Interviewer: The target is a DUF4393 domain-containing protein from Actinomycetota, possibly a single domain of it: MRERGQELLEKSRDVWATDDRHPAFDRILDDLAPDEARILVMLLKNGPQPSVDIRTGGPVGMVSSQLIAPGLNMVGARAGLRHLDQVPSYLNNLFRLGLVWFSREALRDHMEYQVLEAQPDVLDAMHSVKFAKVVRRSIHLTPFGEEFVKQALVDEVTAESPELPEHDAPPEGAGD

The starting minibinder is: SLEEFLEKIKGLPPDMQNFLSNQLAFYGEKDKEILIEVASEAIADVTEDDFDDAMNDFMDEFEERRRQ

A model of the two together, with the target as the first chain:
């Protein structure tokens, strides 16, 4: 990874520090686990990710819905992580760092949710209650998180090279 | 105003201040005005127990207004 070379350059610039680097980036790098970095890179490359909350809700006699399973997703598998059980902790840490947020807005491509809702953990959660409700949400890089990934984890010039024949509009502000 | 907003967030836990400060320092003038307005509404009644939900709702509203 280029991060060691970038860190050396940043250390040599401590005397010449500028405001064009976000002041929090070095502290974020100190707190970031390797698997969290893989999630961030995956989010930049693939764009927002689907997630679902599974709730129970009954028509009669129910006062309010109960959250059965929060934020089920495929982020760990798509980022190639070994410790899939730690993904909720990773996502919470990325959120606390201001790098991601968990939108209530569903992704436009409904196929993403058909794939997600067929996953065994989602099916198990839906079948654990009599009346399951699936609430479709999404996981996003913040614009601050996009800039962090571009400046600290990947080369923006290299990432903009024509590496893909198809195009999804993963980052806002990619060329027309 | 920016100065009023910065004084308001000093009462929040450090993680919340850091989240908002990181967002605020990133955006240009137009987006900063939208951010301050939406975040001020989001944190007006927020408690530590519901900050995560408030910040996610803030981001949804902020992004919606930016798209206009």
């Amino acid at each position: 990874m280029r991060e060691r070379g970038q860190e050396l350059l940043e250390k040599s610039r401590d005397v010449w520090a500028t405001d064009d680097r976000h002041p929090a980036f070095d502290r974020i790098l100190d707190d970031l686990a390797p698997d969290e970095a893989r999630i961030l890179v995956m989010l930049l490359k693939n764009g927002p990710q689907p997630s679902v909350d599974i709730r129970t809700g009954g028509p009669v006699g129910m006062v309010s819905s109960q959250l059965i399973a929060p934020g089920l997703n495929m982020v760990g598998a798509r980022a190639g992580l070994r410790h899939l059980d730690q993904v909720p902790s990773y996502l919470n840490n990325l959120f606390r760092l201001g790098l991601v947020w968990f939108s209530r807005e569903a992704l436009r491509d409904h196929m993403e949710y058909q794939v997600l809702e067929a996953q065994p953990d989602v099916l198990d959660a839906m079948h654990s209650v009599k009346f399951a409700k699936v609430v479709r949400r999404s996981i996003h890089l913040t614009p601050f998180g996009e800039e962090f990934v571009k400046q600290a984890l990947v080369d923006e010039v290299t990432a903009e090279s024509p590496e893909l024949p198809e195009h999804d509009a993963p980052p806002e502000g990619a060329g027309d | 105003s920016l100065e009023e907003f910065l004084e308001k967030i000093k009462g929040l836990p450090p993680d919340m201040q850091n989240f908002l400060s990181n967002q605020l320092a990133f955006y240009g003038e137009k987006d900063k005005e939208i951010l301050i307005e939406v975040a001020s509404e989001a944190i007006a009644d927020v408690t530590e127990d519901d900050f995560d939900d408030a910040m996610n709702d803030f981001m949804d509203e902020f992004e919606e207004r930016r798209r206009q």

Designer: All the structures and binding effects we discuss are predicted by a model, and none is an experimental result.

Interviewer: What happens with R66N, in the binder's fourth helix?

Designer: It ranks far worse than the starting design. Arg66 only grazes the target's Pro143, yet with asparagine the model cannot place the binder with confidence. So faint a contact hardly explains that, though asparagine's poor fit to helices may contribute.

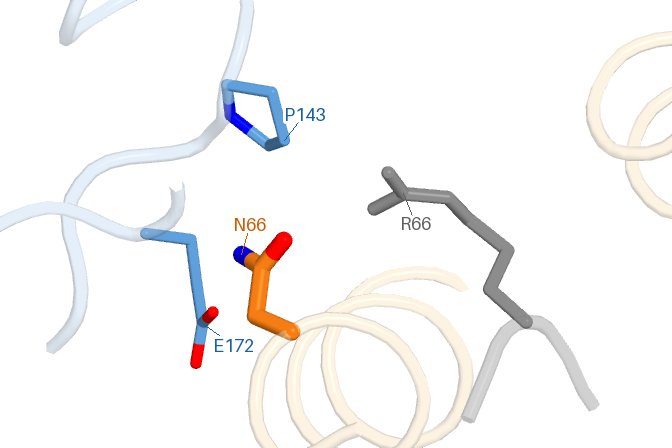
R66N near the target's Pro143 and Glu172, with the old side chain gray, the new one orange and target residues blue. Dashes in these pictures mark polar contacts in a single prediction; the description keeps to bonds found in a majority of the models.

Interviewer: And F19H, in the second helix?

Designer: The model finds this variant far less likely to bind. Phe19 rests against the target's Phe95 and Gly98, whereas histidine leaves no reliable pose. Its smaller, more polar ring is probably a poor substitute on that nonpolar surface.

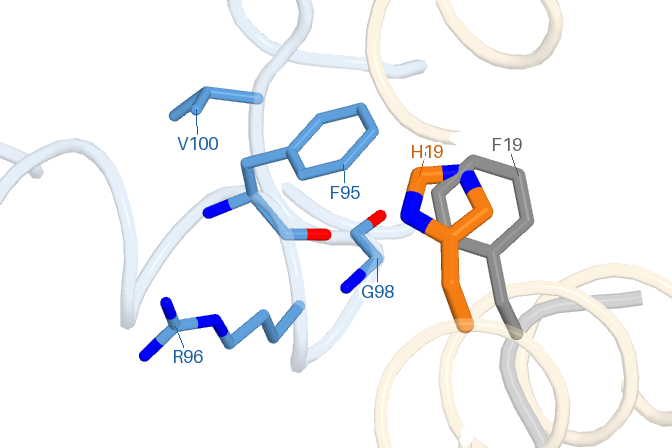
F19H with the target's Phe95, Arg96, Gly98 and Val100.

Interviewer: What about R66F?

Designer: It is predicted to be harmful. Arginine's light touch on the target's Pro143 disappears, and phenylalanine finds no lasting contact in its place. Aromatic rings can stack well on proline, but this rigid side chain may be unable to reach a suitable angle.

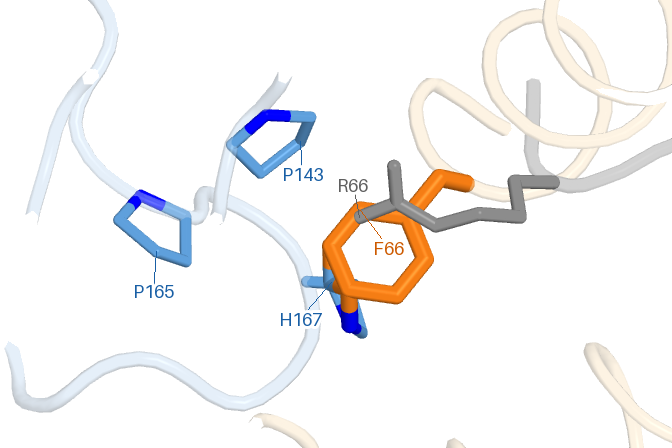
R66F with the target's Pro143, Pro165 and His167.

Interviewer: How does E63Y fare, in the fourth helix?

Designer: It ranks worse. Glu63 lies against the target's Trp101, and tyrosine does too, so trading a charge for a ring brings no new partner. The contacts leave the decline unexplained.

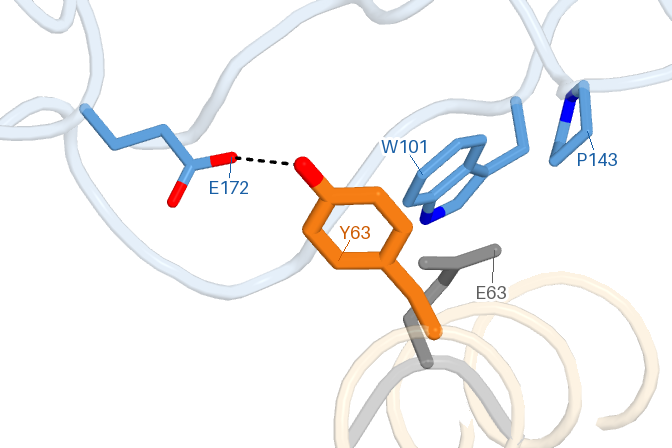
E63Y with the target's Trp101, Pro143 and Glu172.

Interviewer: What does N56K do, in the same helix?

Designer: The model predicts it to be very harmful. Asn56 sits against the target's Phe95 and Phe102 and hydrogen-bonds to the backbone of Phe102. With lysine, the binder's position becomes uncertain. A short, neutral amide can both give and accept hydrogen bonds at close range, which a long, charged side chain presumably cannot reproduce here.

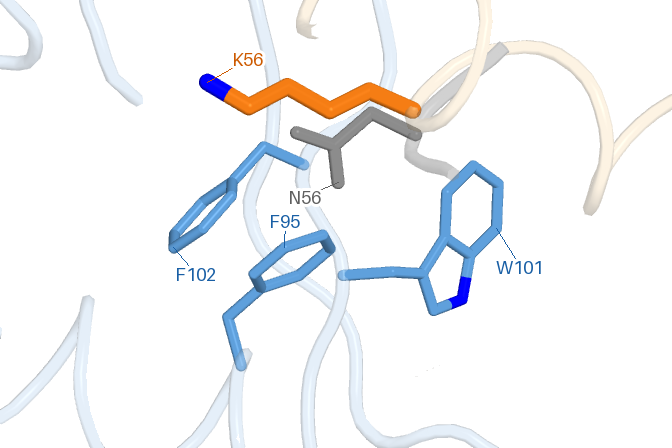
N56K with the target's Phe95, Trp101 and Phe102.

Interviewer: And S40N, in the third helix?

Designer: That is predicted to be harmless, with no real benefit either. Neither serine nor asparagine keeps contact with the target, so this exchange of small polar residues lies outside the interface. The starting sequence remains the working design.

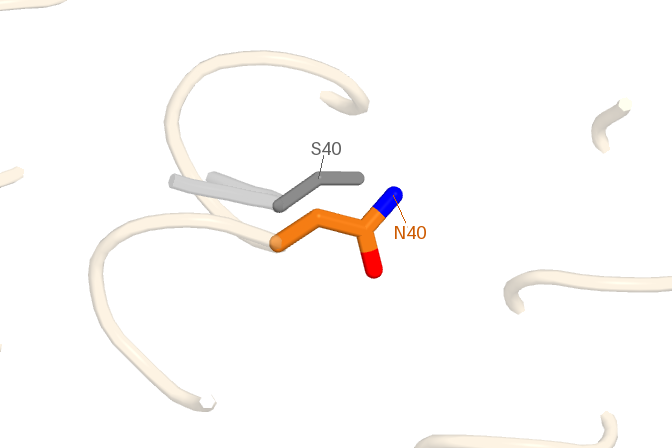
S40N, with no target residue near enough to be drawn.

Interviewer: What comes of F51W, in the fourth helix?

Designer: It ranks better and joins the working design. Neither phenylalanine nor tryptophan makes a steady contact with the target, so the interface offers no direct explanation. The larger ring might pack better within the binder and support the helix, but that is conjecture.

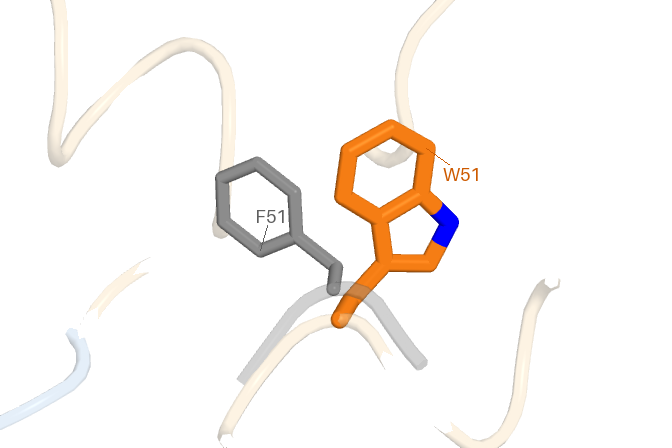
F51W, with no target residue within drawing range.

Interviewer: On that background, how does R66L do?

Designer: By the model, it is more likely to bind, so it is carried forward. Leucine packs against the target's Pro143, which arginine only brushed. A nonpolar, helix-friendly side chain may suit that spot better than short, polar asparagine or bulky phenylalanine, although those were tried without Trp51.

The binder also shifts. Its Asp15 meets the target's Phe95, its Asn18 meets Arg96, and its Phe19 forms a backbone-to-backbone hydrogen bond with Arg96. In exchange, the binder's Asn22 leaves the target's Phe144, its Phe26 leaves Pro143, and its Gln23 loses a hydrogen bond to the Gly98 backbone. The gain may belong to this whole rearrangement.

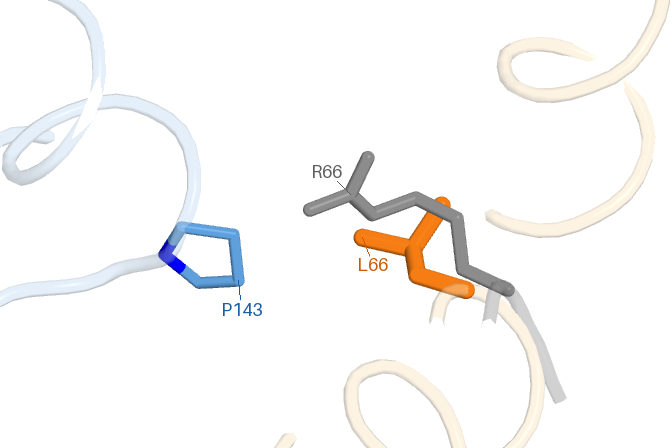
R66L with the target's Pro143, the earlier binder overlaid on the variant's pose.

Interviewer: What about D53E, also in the fourth helix?

Designer: The ranking is essentially unchanged, and Asp53 stays. Aspartate both lies against the target's Arg104 and forms a salt bridge with it. The longer glutamate keeps only the salt bridge, which suggests that charge matters more here than exact length.

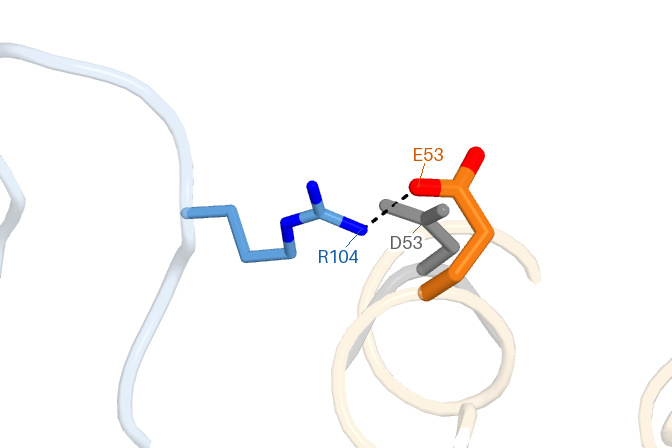
D53E with the target's Arg104.

Interviewer: And next door, D52I?

Designer: This mutation is predicted to be harmful. Asp52 touches the target's Arg104 and forms a salt bridge with Arg137. Isoleucine gives up both and settles against the target's Phe95, and the pose moves.

The binder's Asn18 now hydrogen-bonds to the target's Arg96 backbone, while its Asn22 bonds to the Leu97 backbone and touches Phe144. But the three contacts that the binder's Asp15, Asn18 and Phe19 gained with R66L are lost. The salt bridge may help hold the favored pose.

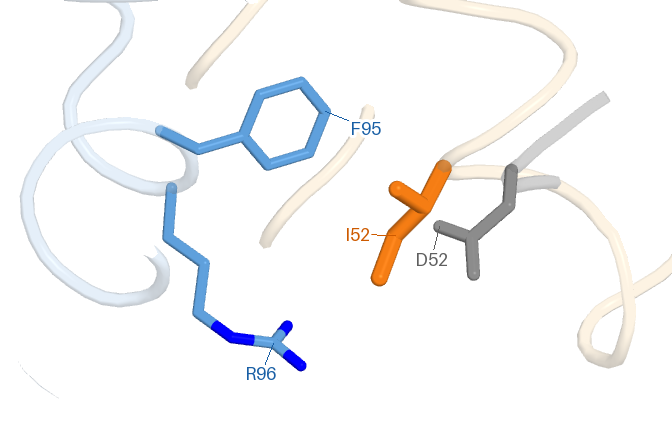
D52I with the target's Phe95 and Arg96, the earlier binder overlaid on the variant's pose.

Interviewer: How does M16F turn out, in the second helix?

Designer: It ranks about level with the working design and is not kept. Met16 packs against the target's Phe95, while phenylalanine only skims it. Putting one aromatic ring near another evidently does not guarantee a close fit.

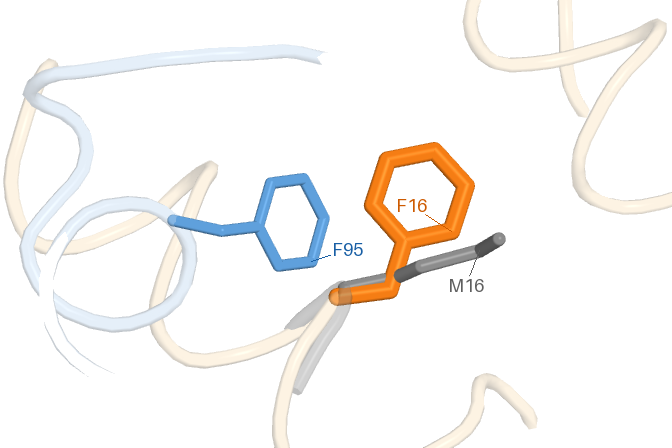
M16F with the target's Phe95.

Interviewer: And M16I?

Designer: The model predicts this to be helpful, and it enters the working design. Isoleucine keeps the contact with the target's Phe95. It is more compact than phenylalanine and less flexible than methionine, which may seat it better.

Elsewhere, the binder's Asn56 gains a hydrogen bond to the target's Phe102 backbone, and its Asp57 a salt bridge with Arg104. Its Asp53 stops packing against Arg104, and its Met55 leaves Phe95 and Trp101. Some of the benefit could therefore arise in the fourth helix.

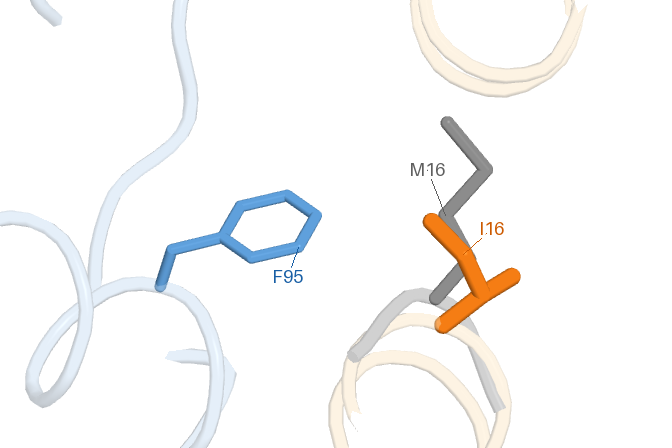
M16I with the target's Phe95.

Interviewer: What is the result for N18L, in the second helix?

Designer: It ranks far worse. Asn18 lies against the target's Arg96, but leucine goes to Leu97 and the binder shifts. Its Ile16 loses the target's Phe95, and its Phe19 loses both Trp101 and the backbone bond to Arg96.

The binder's Asn22 picks up the target's Phe144 and a hydrogen bond to the Leu97 backbone, and its Gln23 bonds to the Gly98 backbone again. That partly resembles the starting arrangement. Pairing two leucines seems to pull the helix away from more valuable contacts.

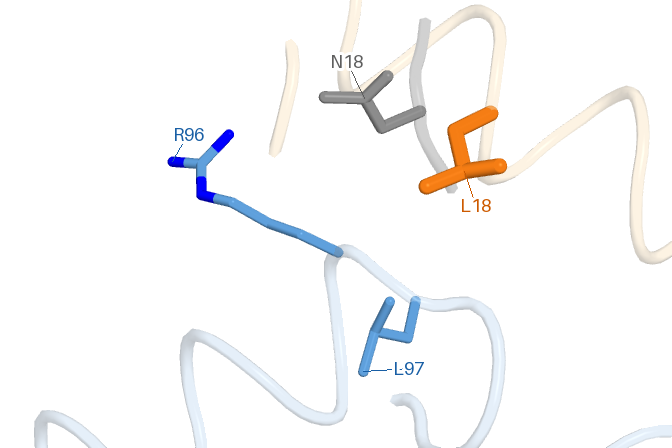
N18L with the target's Arg96 and Leu97.

Interviewer: And Q23M, further along that helix?

Designer: Binding becomes far less likely, by the model. Gln23 nestles against the target's Gly98, Thr142 and Phe144, and with methionine no dependable pose emerges. The two are similar in size, so the polar amide probably matters, even though Gln23 shows no hydrogen bond to the target in the working design.

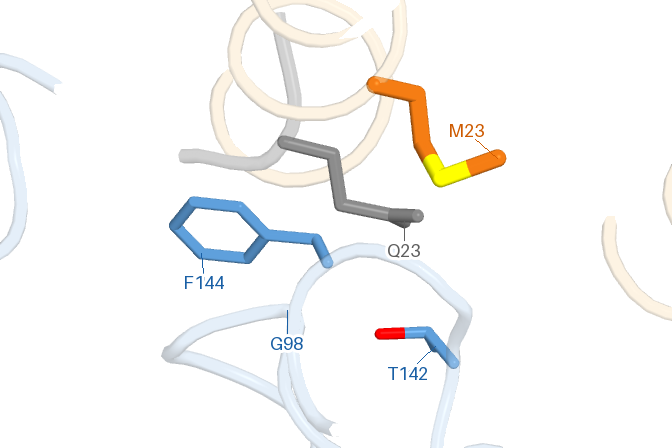
Q23M with the target's Gly98, Thr142 and Phe144.

Interviewer: What does the reverse exchange, M59Q, do in the fourth helix?

Designer: It is predicted to be harmless but no improvement, so Met59 stays. Methionine touches the target's Trp101 and Thr142, and glutamine keeps only Trp101. The binder's Phe19 also loses Thr142, while its Glu63 gains a hydrogen bond to Trp101. Those changes may roughly cancel.

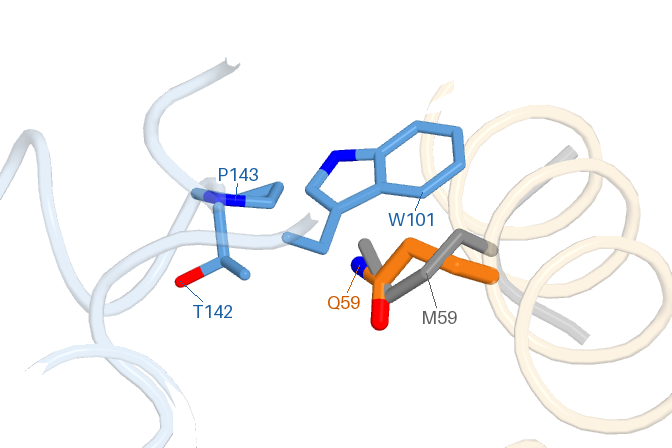
M59Q with the target's Trp101, Thr142 and Pro143.

Interviewer: How about D15A, in the second helix?

Designer: That step ranks worse. Asp15 touches the target's Phe95, and alanine touches both Phe95 and Arg96. The binder's Asp53 and Met55 also gain packing on the target's Arg104 and Phe95, respectively, and its Asn56 hydrogen-bonds to Ser103.

However, the binder's Gln23 leaves the target's Thr142, and both interactions gained with M16I vanish: Asn56 with the Phe102 backbone, and Asp57 with Arg104. These specific polar links may be worth more than the added packing.

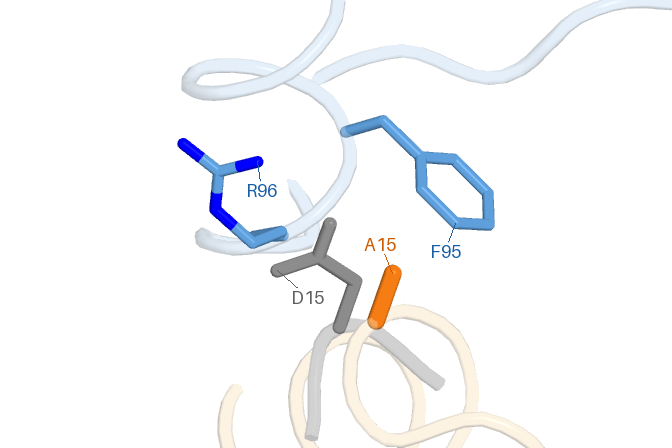
D15A with the target's Phe95 and Arg96.

Interviewer: Which design comes out best overall?

Designer: The one carrying F51W, R66L and M16I, which ranks far better than the start and has a confidently predicted interface: SLEEFLEKIKGLPPDIQNFLSNQLAFYGEKDKEILIEVASEAIADVTEDDWDDAMNDFMDEFEERLRQ

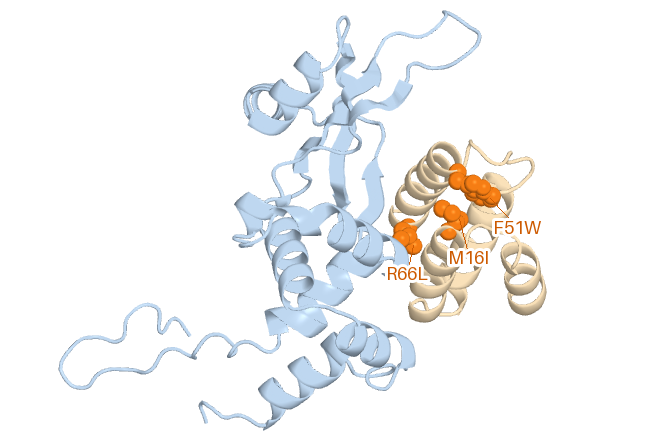
The whole final complex, with the target pale blue, the binder pale orange and side chains that differ from the start as orange spheres.

Interviewer: So what does this target want from a binder?

Designer: The predictions favor an interface carried by the second and fourth helices. In the second, the binder's Phe19 supplies a nonpolar ring against the target's Phe95, Gly98, Trp101 and Thr142, with compact Ile16 also on Phe95 and Phe26 against Phe25, Phe144 and Glu147. Its Asp15, Asn18 and Gln23 do better than the nonpolar replacements tried.

In the fourth helix, the predictions favor acidic side chains facing the target's arginines: the binder's Asp52 with Arg137, and Asp53 and Asp57 with Arg104. Its Asn56 hydrogen-bonds to the target's backbone at Phe102 and Arg104, and its Leu66 covers Pro143. Binder position 53 tolerates glutamate, position 59 tolerates glutamine, and tryptophan is preferred at 51, away from the interface.

They disfavor histidine at binder position 19, lysine at 56, tyrosine at 63, and asparagine or phenylalanine at 66. Above all, avoid trading well-placed polar residues for hydrophobic ones: in these models, the new packing can come at the cost of the pose.